The nanobody in this study covers a mostly helical patch near the C-terminal end of peptide-methionine (S)-S-oxide reductase from a Chthoniobacterales bacterium. Prolines and aliphatic side chains lie exposed there among polar and charged residues. All the structures and binding outcomes that follow come from computation, and none has been measured.

Target sequence: MKIPFLLMTALLGQATGLAAQEASAPRKVATKRVAFAQSCFWTGEMKLGQIEGVMRTEAGFFKGREVTLVEYAPEQVSLEDLARRASQAGVADRIHLDAETQPPPAGVSNGAPLDKSYRPAPSDDQKKQIEGTPFSRLRLTPEQATKVNAFAREDPVKALQWLTPAQREQIKVGR

Starting nanobody sequence: QVQLVESGGGLVQPGRSLRLSCAASGYTVDDWAIAWYRQAPGKQRELVASIITPDFIYYADSVKGRFTISRDNGKNTVYLQMNSLKPEDTAVYYCNVLAGLYWGQGTQVTVSS

In silico complex, binder last:
């Protein structure tokens, strides 16, 4: 997908029928995908979500294993550092790369490339650490859900820091 | 405008207790997140205890069963009761409110024979 690299100021008095919004939309951080196989993808989502530069996690199944699918920002964490930290956290029995053009990182067993046989786990197996916490009642973006799930049980103050002021107020008053 | 002042630190022998206090001004302590952090020399600051809601309270594994976080809204004060102190509890203790937005200057706790 080609996204024009434009910074645009909204034109005053312009009709809104043609959204120059395609030029005014904030640029999204570039990301890549990788999956890690581990014994428990609930732990996979939690531990991998704690890594700075991991933007989204998803629990799933691939090649007969529980895997955590990771969307990460290569400008914030390299594949090598991601794999090293995943291995140190015990959630990288195997790595499944999204594209064959990337060299496989050292220190993790390389598996089959990701393909269309990957299946997401059911919704009740996603973001498992949020269950039973005050965060469970919030409407979260995918990145918020990833980070709140990662920290809700191990550093809940850090989980709060991913929320908007309105969401933090909702937890305070709505319990 | 929001100011937090920790007190109650000191030098104590192992097995003794201390109660840390964090007096707040410029806001009212209520049901929003309150926390105590500590930083030992050469270590990174770590979360010790927090109240996220009255029924969701966190303690680090190293202090569970020994430390109790609480608040007194009438005195606008946050507390950390520290029982059965160990040398490993030696650190500067910081209170924190508004999900890490406001910090006190810290109070030293030293547990030594």
């Amino acid at each position: 997908m080609k996204i024009p690299f434009l910074l645009m100021t909204a034109l005053l008095g312009q009709a809104t029928g043609l959204a120059a919004q395609e030029a005014s939309a904030p640029r999204k951080v570039a990301t890549k995908r990788v999956a890690f196989a581990q014994s428990c993808f609930w732990t996979g989502e939690m531990k991998l979500g704690q890594i700075e530069g991991v933007m989204r996690t998803e629990a799933g199944f691939f090649k007969g294993r529980e895997v955590t699918l990771v969307e990460y920002a290569p400008e914030q964490v390299s594949l090598e550092d991601l794999a090293r930290r995943a291995s140190q956290a015990g959630v990288a029995d195997r790595i499944h790369l999204d594209a064959e053009t990337q060299p496989p990182p050292a220190g993790v067993s390389n598996g089959a490339p990701l393909d269309k046989s990957y299946r997401p786990a059911p919704s009740d197996d996603q973001k498992k650490q949020i269950e039973g916490t005050p965060f469970s009642r919030l409407r979260l973006t995918p990145e918020q859900a990833t980070k709140v799930n990662a920290f809700a049980r191990e550093d809940p103050v850090k989980a709060l820091q991913w929320l908007t002021p309105a969401q933090r107020e909702q937890i305070k008053v709505g319990r | 405008q929001v100011q937090l002042v920790e007190s109650g630190g000191g030098l104590v022998q192992p097995g003794r207790s201390l109660r840390l206090s964090c007096a707040a001004s410029g806001y009212t302590v209520d049901d929003w997140a309150i926390a105590w952090y500590r930083q030992a020399p050469g270590k990174q600051r770590e979360l010790v205890a927090s109240i996220i809601t009255p029924d969701f309270i966190y303690y680090a594994d190293s202090v569970k069963g020994r430390f109790t976080i609480s608040r007194d809204n009438g005195k606008n004060t946050v507390y950390l009761q520290m029982n059965s102190l160990k040398p490993e509890d030696t650190a500067v203790y910081y209170c924190n409110v508004l999900a890490g937005l406001y910090w006190g200057q810290g109070t030293q706790v030293t547990v030594s024979s």

Residues are numbered sequentially along each chain, not by an antibody scheme. At the start, the binder's framework places Tyr37 against target Val157, and Leu47 against target Asp155, Pro156 and Val157. In the binder's CDR2, Ile52 rests on target Pro156 and Leu160, Thr53 on target Pro134, and Phe56 on target Thr133 and Pro134. Binder Asp55 forms a salt bridge with target Arg175, while binder Tyr58 lies against target Glu154 and Pro156 and hydrogen-bonds to the glutamate's backbone. From CDR3, Ala99 contacts target Leu160 and makes a backbone hydrogen bond to target Gln161. Each mutant is built on the best design so far, called the current lead, and compared with it.

The first mutant combines D30Y with F56I, and it is predicted to destabilize the complex severely. No reliable binding pose emerges, so there are no new contacts to read. Binder Asp30, in CDR1, has no steady contact to lose, whereas Phe56 lies on the target. That makes the missing ring the likelier cause, though the pair cannot be separated here. The starting design remains the current lead.

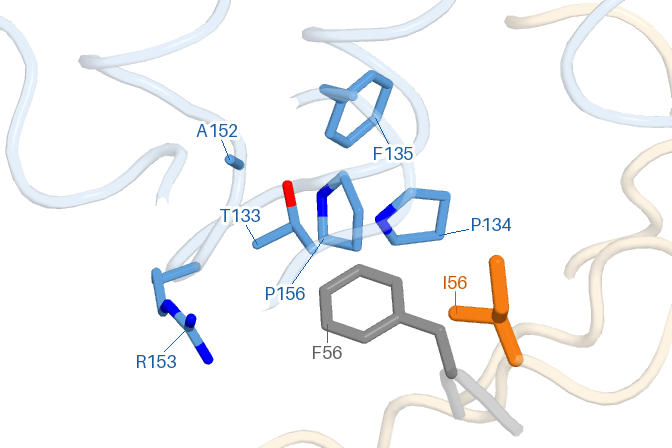
F56I is shown with the mutant laid onto the earlier pose, the old side chain in gray, the new one in orange, and target residues including Thr133, Pro134 and Pro156 in blue. In every panel, a dashed line is a polar contact in that particular model; the description keeps to bonds found in a majority of the models.

With A33V in CDR1 and L98D in CDR3, predicted affinity increases. Binder Ala33 only grazes target Leu160, but valine, with two more methyl groups, packs against it. Next door, binder Trp32 gains a contact with target Ile171. Position 98 makes no steady contact as either leucine or aspartate. Better hydrophobic packing around CDR1 is a plausible explanation, although neither mutation is tested alone. Both are carried forward in the current lead.

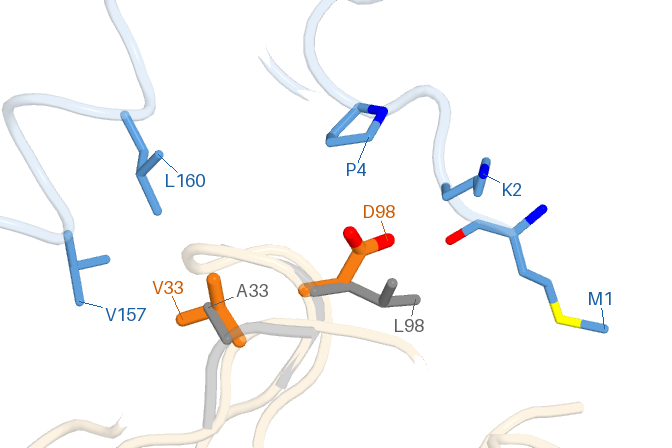
A33V and L98D are shown with the old binder laid onto the new pose, near target residues including Val157 and Leu160.

A mutant carrying G100F and Y102I, both in CDR3, comes out behind in the prediction. Binder Gly100 brushes target Val157 and Gln161, and the phenylalanine settles against Gln161 only. Position 102 has no steady contact before or after. Meanwhile, binder Trp32 loses target Arg168 and Ile171, and binder Leu47 loses target Pro156, so the local gain may be outweighed elsewhere.

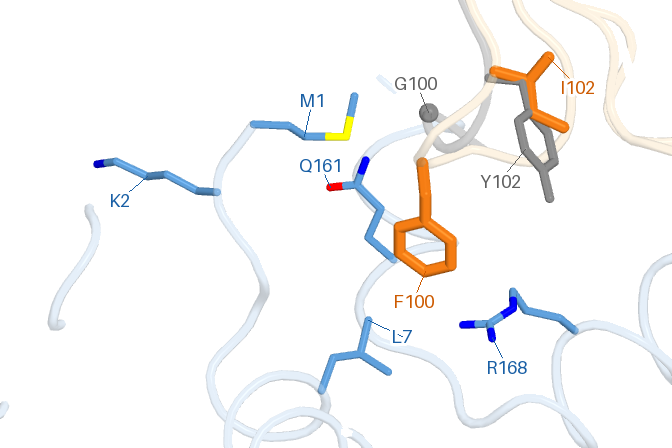
G100F and Y102I are shown with target residues including Gln161 and Arg168.

When G26F is paired with S50W, the modelled interface deteriorates sharply, and no dependable pose is found. Binder Gly26, in CDR1, has no steady contact, but Ser50, in CDR2, sits just within reach of target Pro156 and Val157. A light contact does not always mean spare room, and tryptophan may be too large for this spot. Replacing the glycine could also strain CDR1.

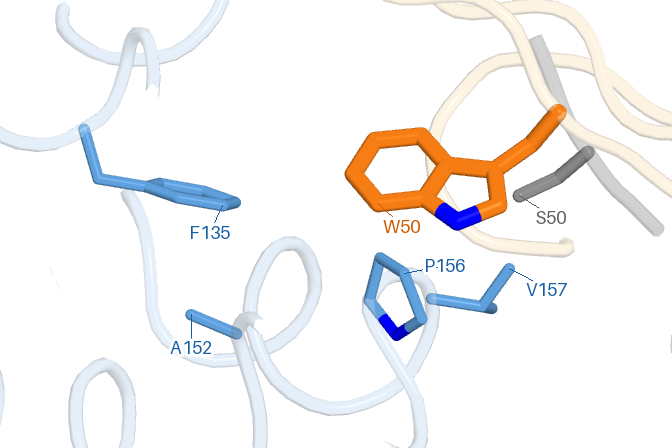
S50W is shown with target Phe135, Ala152, Pro156 and Val157.

F56M, made alone, is expected to reduce affinity greatly. In the current lead, binder Phe56 spans target Thr133, Pro134 and Pro156. Methionine keeps Pro134 and reaches target Phe135, but gives up the other two. Since methionine is also hydrophobic, that property alone appears insufficient. Flat aromatic rings stack well on proline rings, and a flexible chain probably cannot bridge these prolines in the same way.

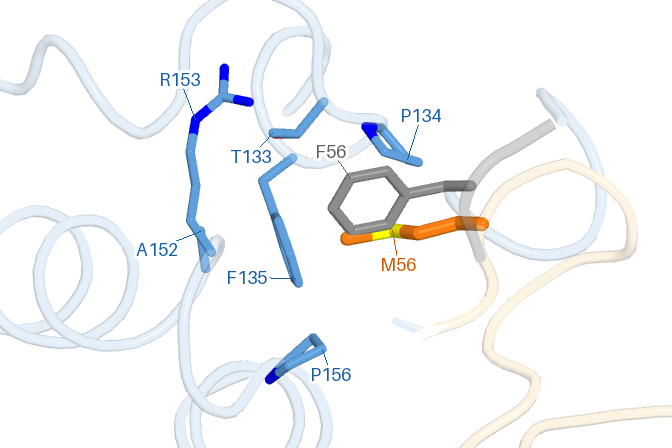
F56M is shown with target residues including Thr133, Pro134, Phe135 and Pro156.

The next mutant joins W32E to F56I, and predicted affinity decreases. Binder Trp32 lies across target Leu160, Arg168, Ile171 and Lys172, and glutamate trades that packing for a salt bridge to Lys172. Binder Ile56 holds only target Pro134. Elsewhere, binder Tyr37 gains a hydrogen bond to target Asp155, and binder Thr53 meets target Ile171. These additions apparently fail to make up for removing both aromatic side chains.

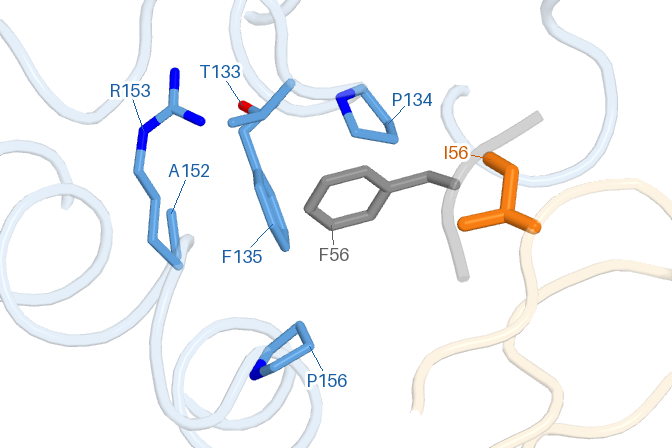
F56I is shown with target residues including Thr133, Pro134 and Pro156.

Together, T53H and G100I are predicted to destabilize the complex. Binder Thr53 contacts target Pro134 and Arg175, while histidine retains only the proline. Binder Ile100, like the earlier phenylalanine, rests on target Gln161 alone. The pose shifts, bringing binder Ile52 onto target Phe135, but Trp32 parts from target Arg168 and Ile171, and Leu47 from target Pro156. Either mutation could drive this rearrangement.

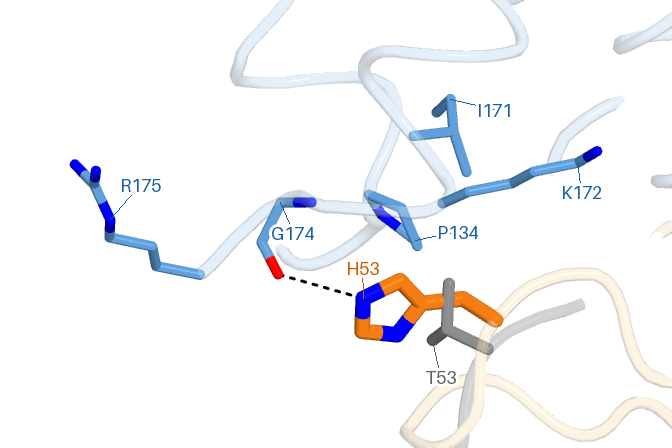
T53H is shown with target residues including Pro134, Ile171 and Arg175.

With D98V and Y102M in CDR3, the mutant comes out behind in the prediction. Neither position contacts the target steadily, before or after, yet binder Trp32 loses its packing against target Arg168, Ile171 and Lys172. An indirect effect through loop shape is possible, but the contacts do not show how it would arise.

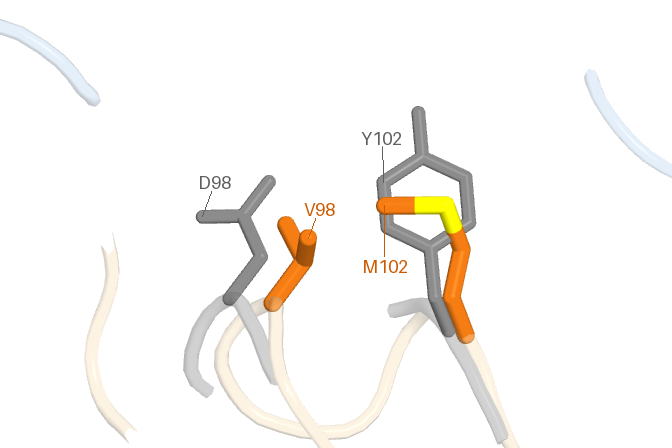
D98V and Y102M are shown with the old binder laid onto the new pose and no target residue near enough to draw.

Combining P54D with Y102M is expected to reduce affinity. Binder Pro54, in CDR2, has no steady contact, and the aspartate only skims target Arg175 without forming a salt bridge. Binder Met102 again finds no partner. The visible losses lie elsewhere, as binder Trp32 leaves target Arg168 and Ile171, and binder Leu47 leaves target Pro156.

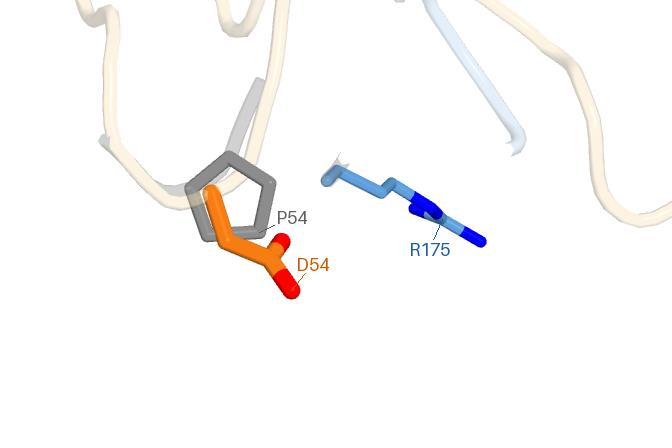
P54D is shown with target Arg175.

A35G and F56H come next, and predicted affinity decreases steeply. Glycine removes the faint contact between binder Ala35, in CDR1, and target Val157. Histidine keeps a ring at binder position 56, but a smaller and more polar one that contacts only target Pro134. Target Ile171 gains binder Thr53 as a partner and loses Trp32. The result fits a need to cover both target prolines, though A35G may share the blame.

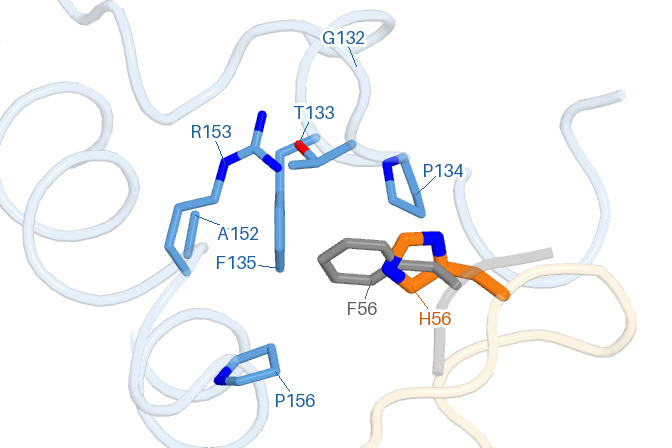
F56H is shown with target residues including Thr133, Pro134 and Pro156.

P54D by itself leaves predicted affinity essentially unchanged, and the current lead stays. Neither side chain makes a steady contact here, and binder Arg71 comes near the like-charged target Arg175 without an evident net cost. This single mutation helps interpret the earlier pairing with Y102M: that setback probably depends on Y102M, alone or in combination, even though position 102 makes no steady contact.

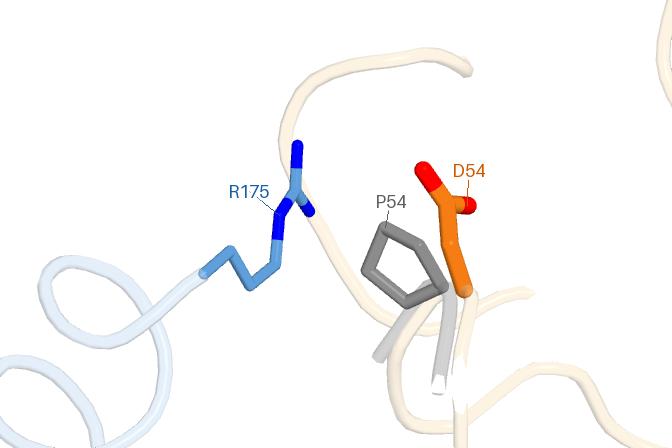
P54D is shown beside target Arg175.

The single mutation S50Q is predicted to destabilize the complex severely. As with tryptophan at this position, no trustworthy pose remains, and this time there is no second mutation to suspect. Two chemically different replacements, both larger than serine, suggest that binder position 50 has little room beside target Pro156 and Val157.

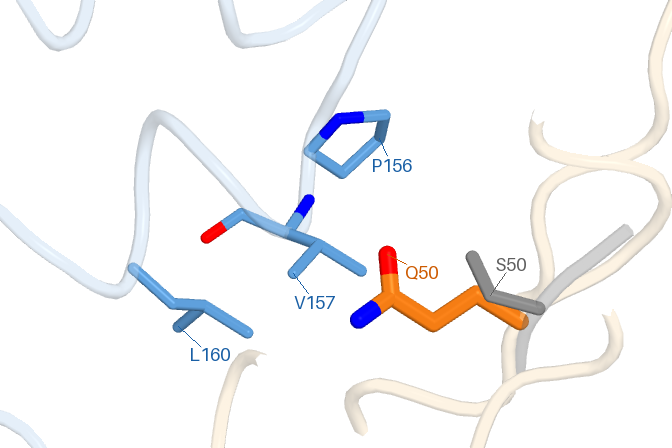
S50Q is shown with target Pro156, Val157 and Leu160.

With G100L alone, the modelled interface improves. Binder Leu100 packs against both target Val157 and Gln161, which glycine hardly reaches, although binder Leu47 loses target Pro156. Phenylalanine and isoleucine at this position engage only the glutamine, so leucine's shape may be what lets it add a hydrophobic contact with the valine. That comparison is tentative, because both earlier mutants carry a second mutation. G100L joins A33V and L98D in the current lead.

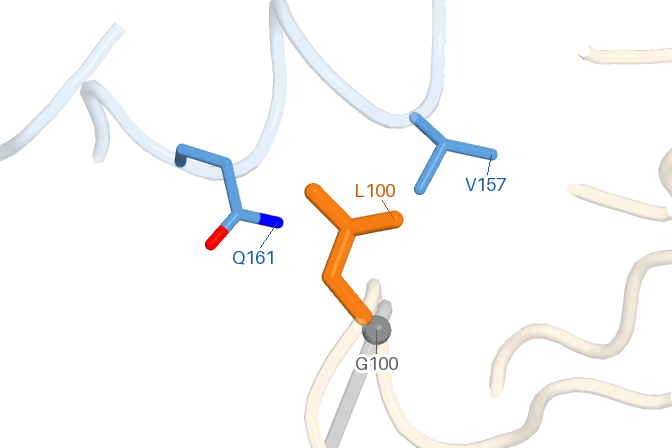
G100L is shown with target Val157 and Gln161.

The mutant with P54L and F56T comes out far behind in the prediction. In the current lead, binder Pro54 now rests against target Arg175, a contact that leucine does not keep. The small, polar Thr56 retains target Pro134 but not Thr133 or Pro156. The pose shifts, and binder Thr53 slips off target Pro134. Losing the phenyl ring is again a likely contributor.

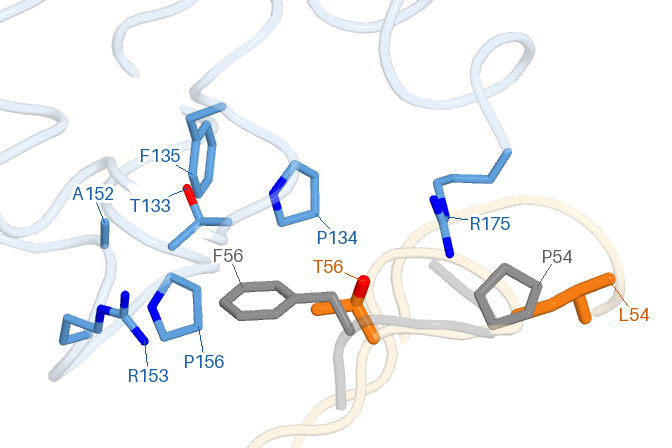
F56T and P54L are shown with target residues including Pro134, Pro156 and Arg175.

When W32K accompanies L100S, predicted affinity decreases. Binder Lys32 only grazes target Lys172, in place of tryptophan's broad packing, and Ser100 has no steady hold on target Val157 or Gln161. The binder moves, and the backbone hydrogen bond from its Ala99 to target Gln161 disappears. Both mutations remove packing, so this mutant alone cannot say which matters more.

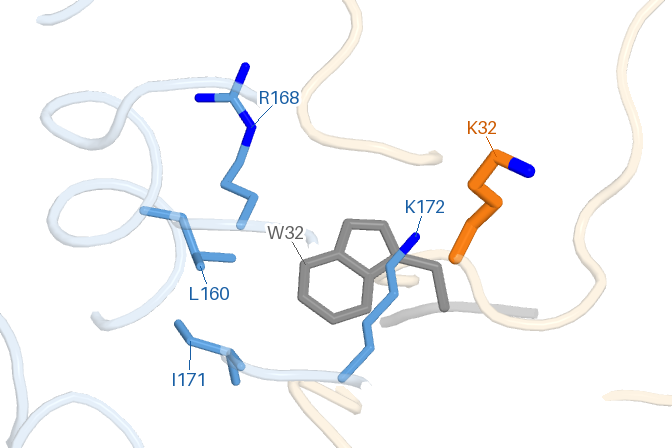
W32K is shown with target Leu160, Arg168, Ile171 and Lys172.

Pairing W32K with Y58H is expected to enhance affinity. The mutated residues' own contacts do not explain this: binder Lys32 has no steady partner, and His58 keeps target Pro156 while losing tyrosine's packing and hydrogen bond with target Glu154. The pose shifts, however. Binder Tyr37 now packs against target Asp155 and hydrogen-bonds to it, and binder Leu47 regains target Pro156. In exchange, binder Thr53, Phe56 and Ala99 lose target Pro134, Thr133 and Leu160, respectively.

A better-seated framework may account for the gain, but neither mutation can be credited alone. Because W32K is tolerated here, L100S becomes the stronger suspect in the preceding mutant. W32K and Y58H both enter the current lead.

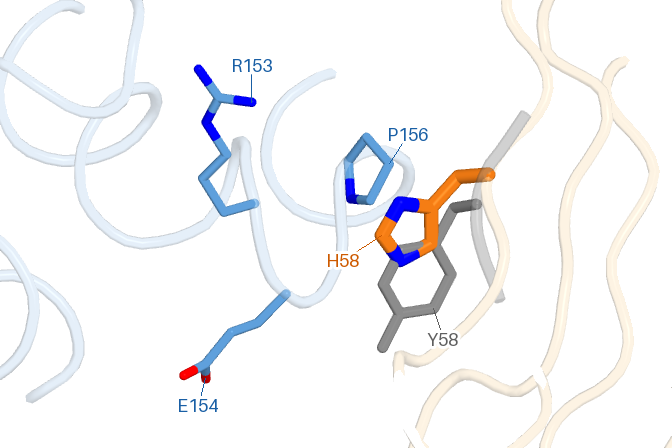
Y58H is shown with target Arg153, Glu154 and Pro156.

With F56Y and L100G, the modelled interface deteriorates greatly. Binder Phe56 now lies on target Pro134, Phe135 and Pro156. Tyrosine keeps both prolines, exchanges Phe135 for Thr133, and adds a hydrogen bond to the backbone of target Ala152. Glycine at binder position 100 gives up leucine's packing on target Val157, Lys158 and Gln161, leaving only a faint touch on the glutamine. As the pose shifts, binder Thr53 regains target Pro134 and Tyr37 loses its packing on target Asp155. Removing leucine probably costs something, and the added hydroxyl may too, so a new hydrogen bond is no guarantee of progress.

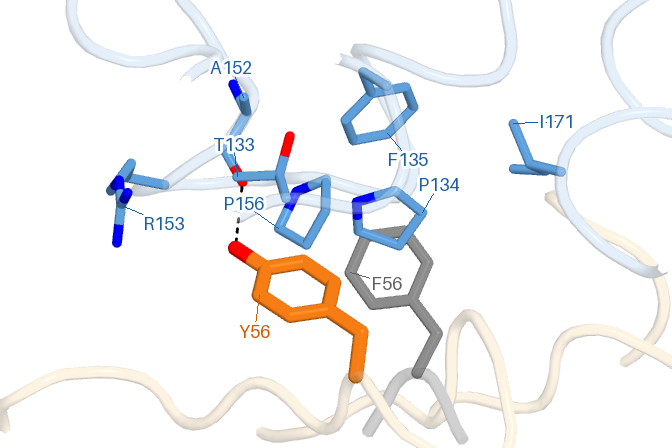
F56Y is shown with target residues including Pro134, Phe135, Ala152 and Pro156.

The best design overall carries W32K, A33V, Y58H, L98D and G100L. It comes out far ahead of the starting nanobody in the prediction, and its interface is modelled with confidence.

Final nanobody sequence: QVQLVESGGGLVQPGRSLRLSCAASGYTVDDKVIAWYRQAPGKQRELVASIITPDFIHYADSVKGRFTISRDNGKNTVYLQMNSLKPEDTAVYYCNVDALLYWGQGTQVTVSS

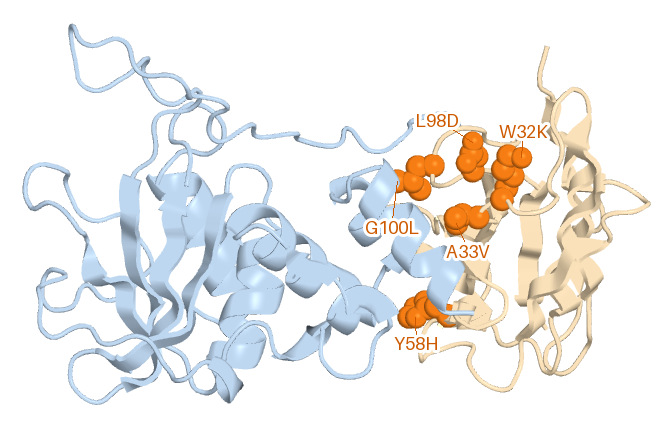
The whole final complex is shown with the target in pale blue, the binder in pale orange, and the side chains that differ from the start as orange spheres.

Against this target, the predictions favor close nonpolar packing over its Pro134, Pro156, Val157 and Leu160. The clearest preference is for phenylalanine at binder position 56, bridging the two prolines and touching target Phe135. Every mutant that replaces it falls behind, though only methionine is tested alone. Leucine is favored at binder position 100, where it covers target Val157, Lys158 and Gln161. Binder Val33, Leu47 and Ile52 complete the aliphatic packing, and Thr53 rests on target Ile171 and Lys172. Hydrogen bonds link binder Tyr37 to target Asp155 and the Ala99 backbone to target Gln161. The binder's Lys32 and His58 are supported only as a pair, as are its Val33 and Asp98.

The predictions argue against enlarging binder Ser50, replacing Phe56 or shrinking Leu100. More tentatively, they also argue against changing binder Tyr102, which appears to matter despite making no steady contact with the target.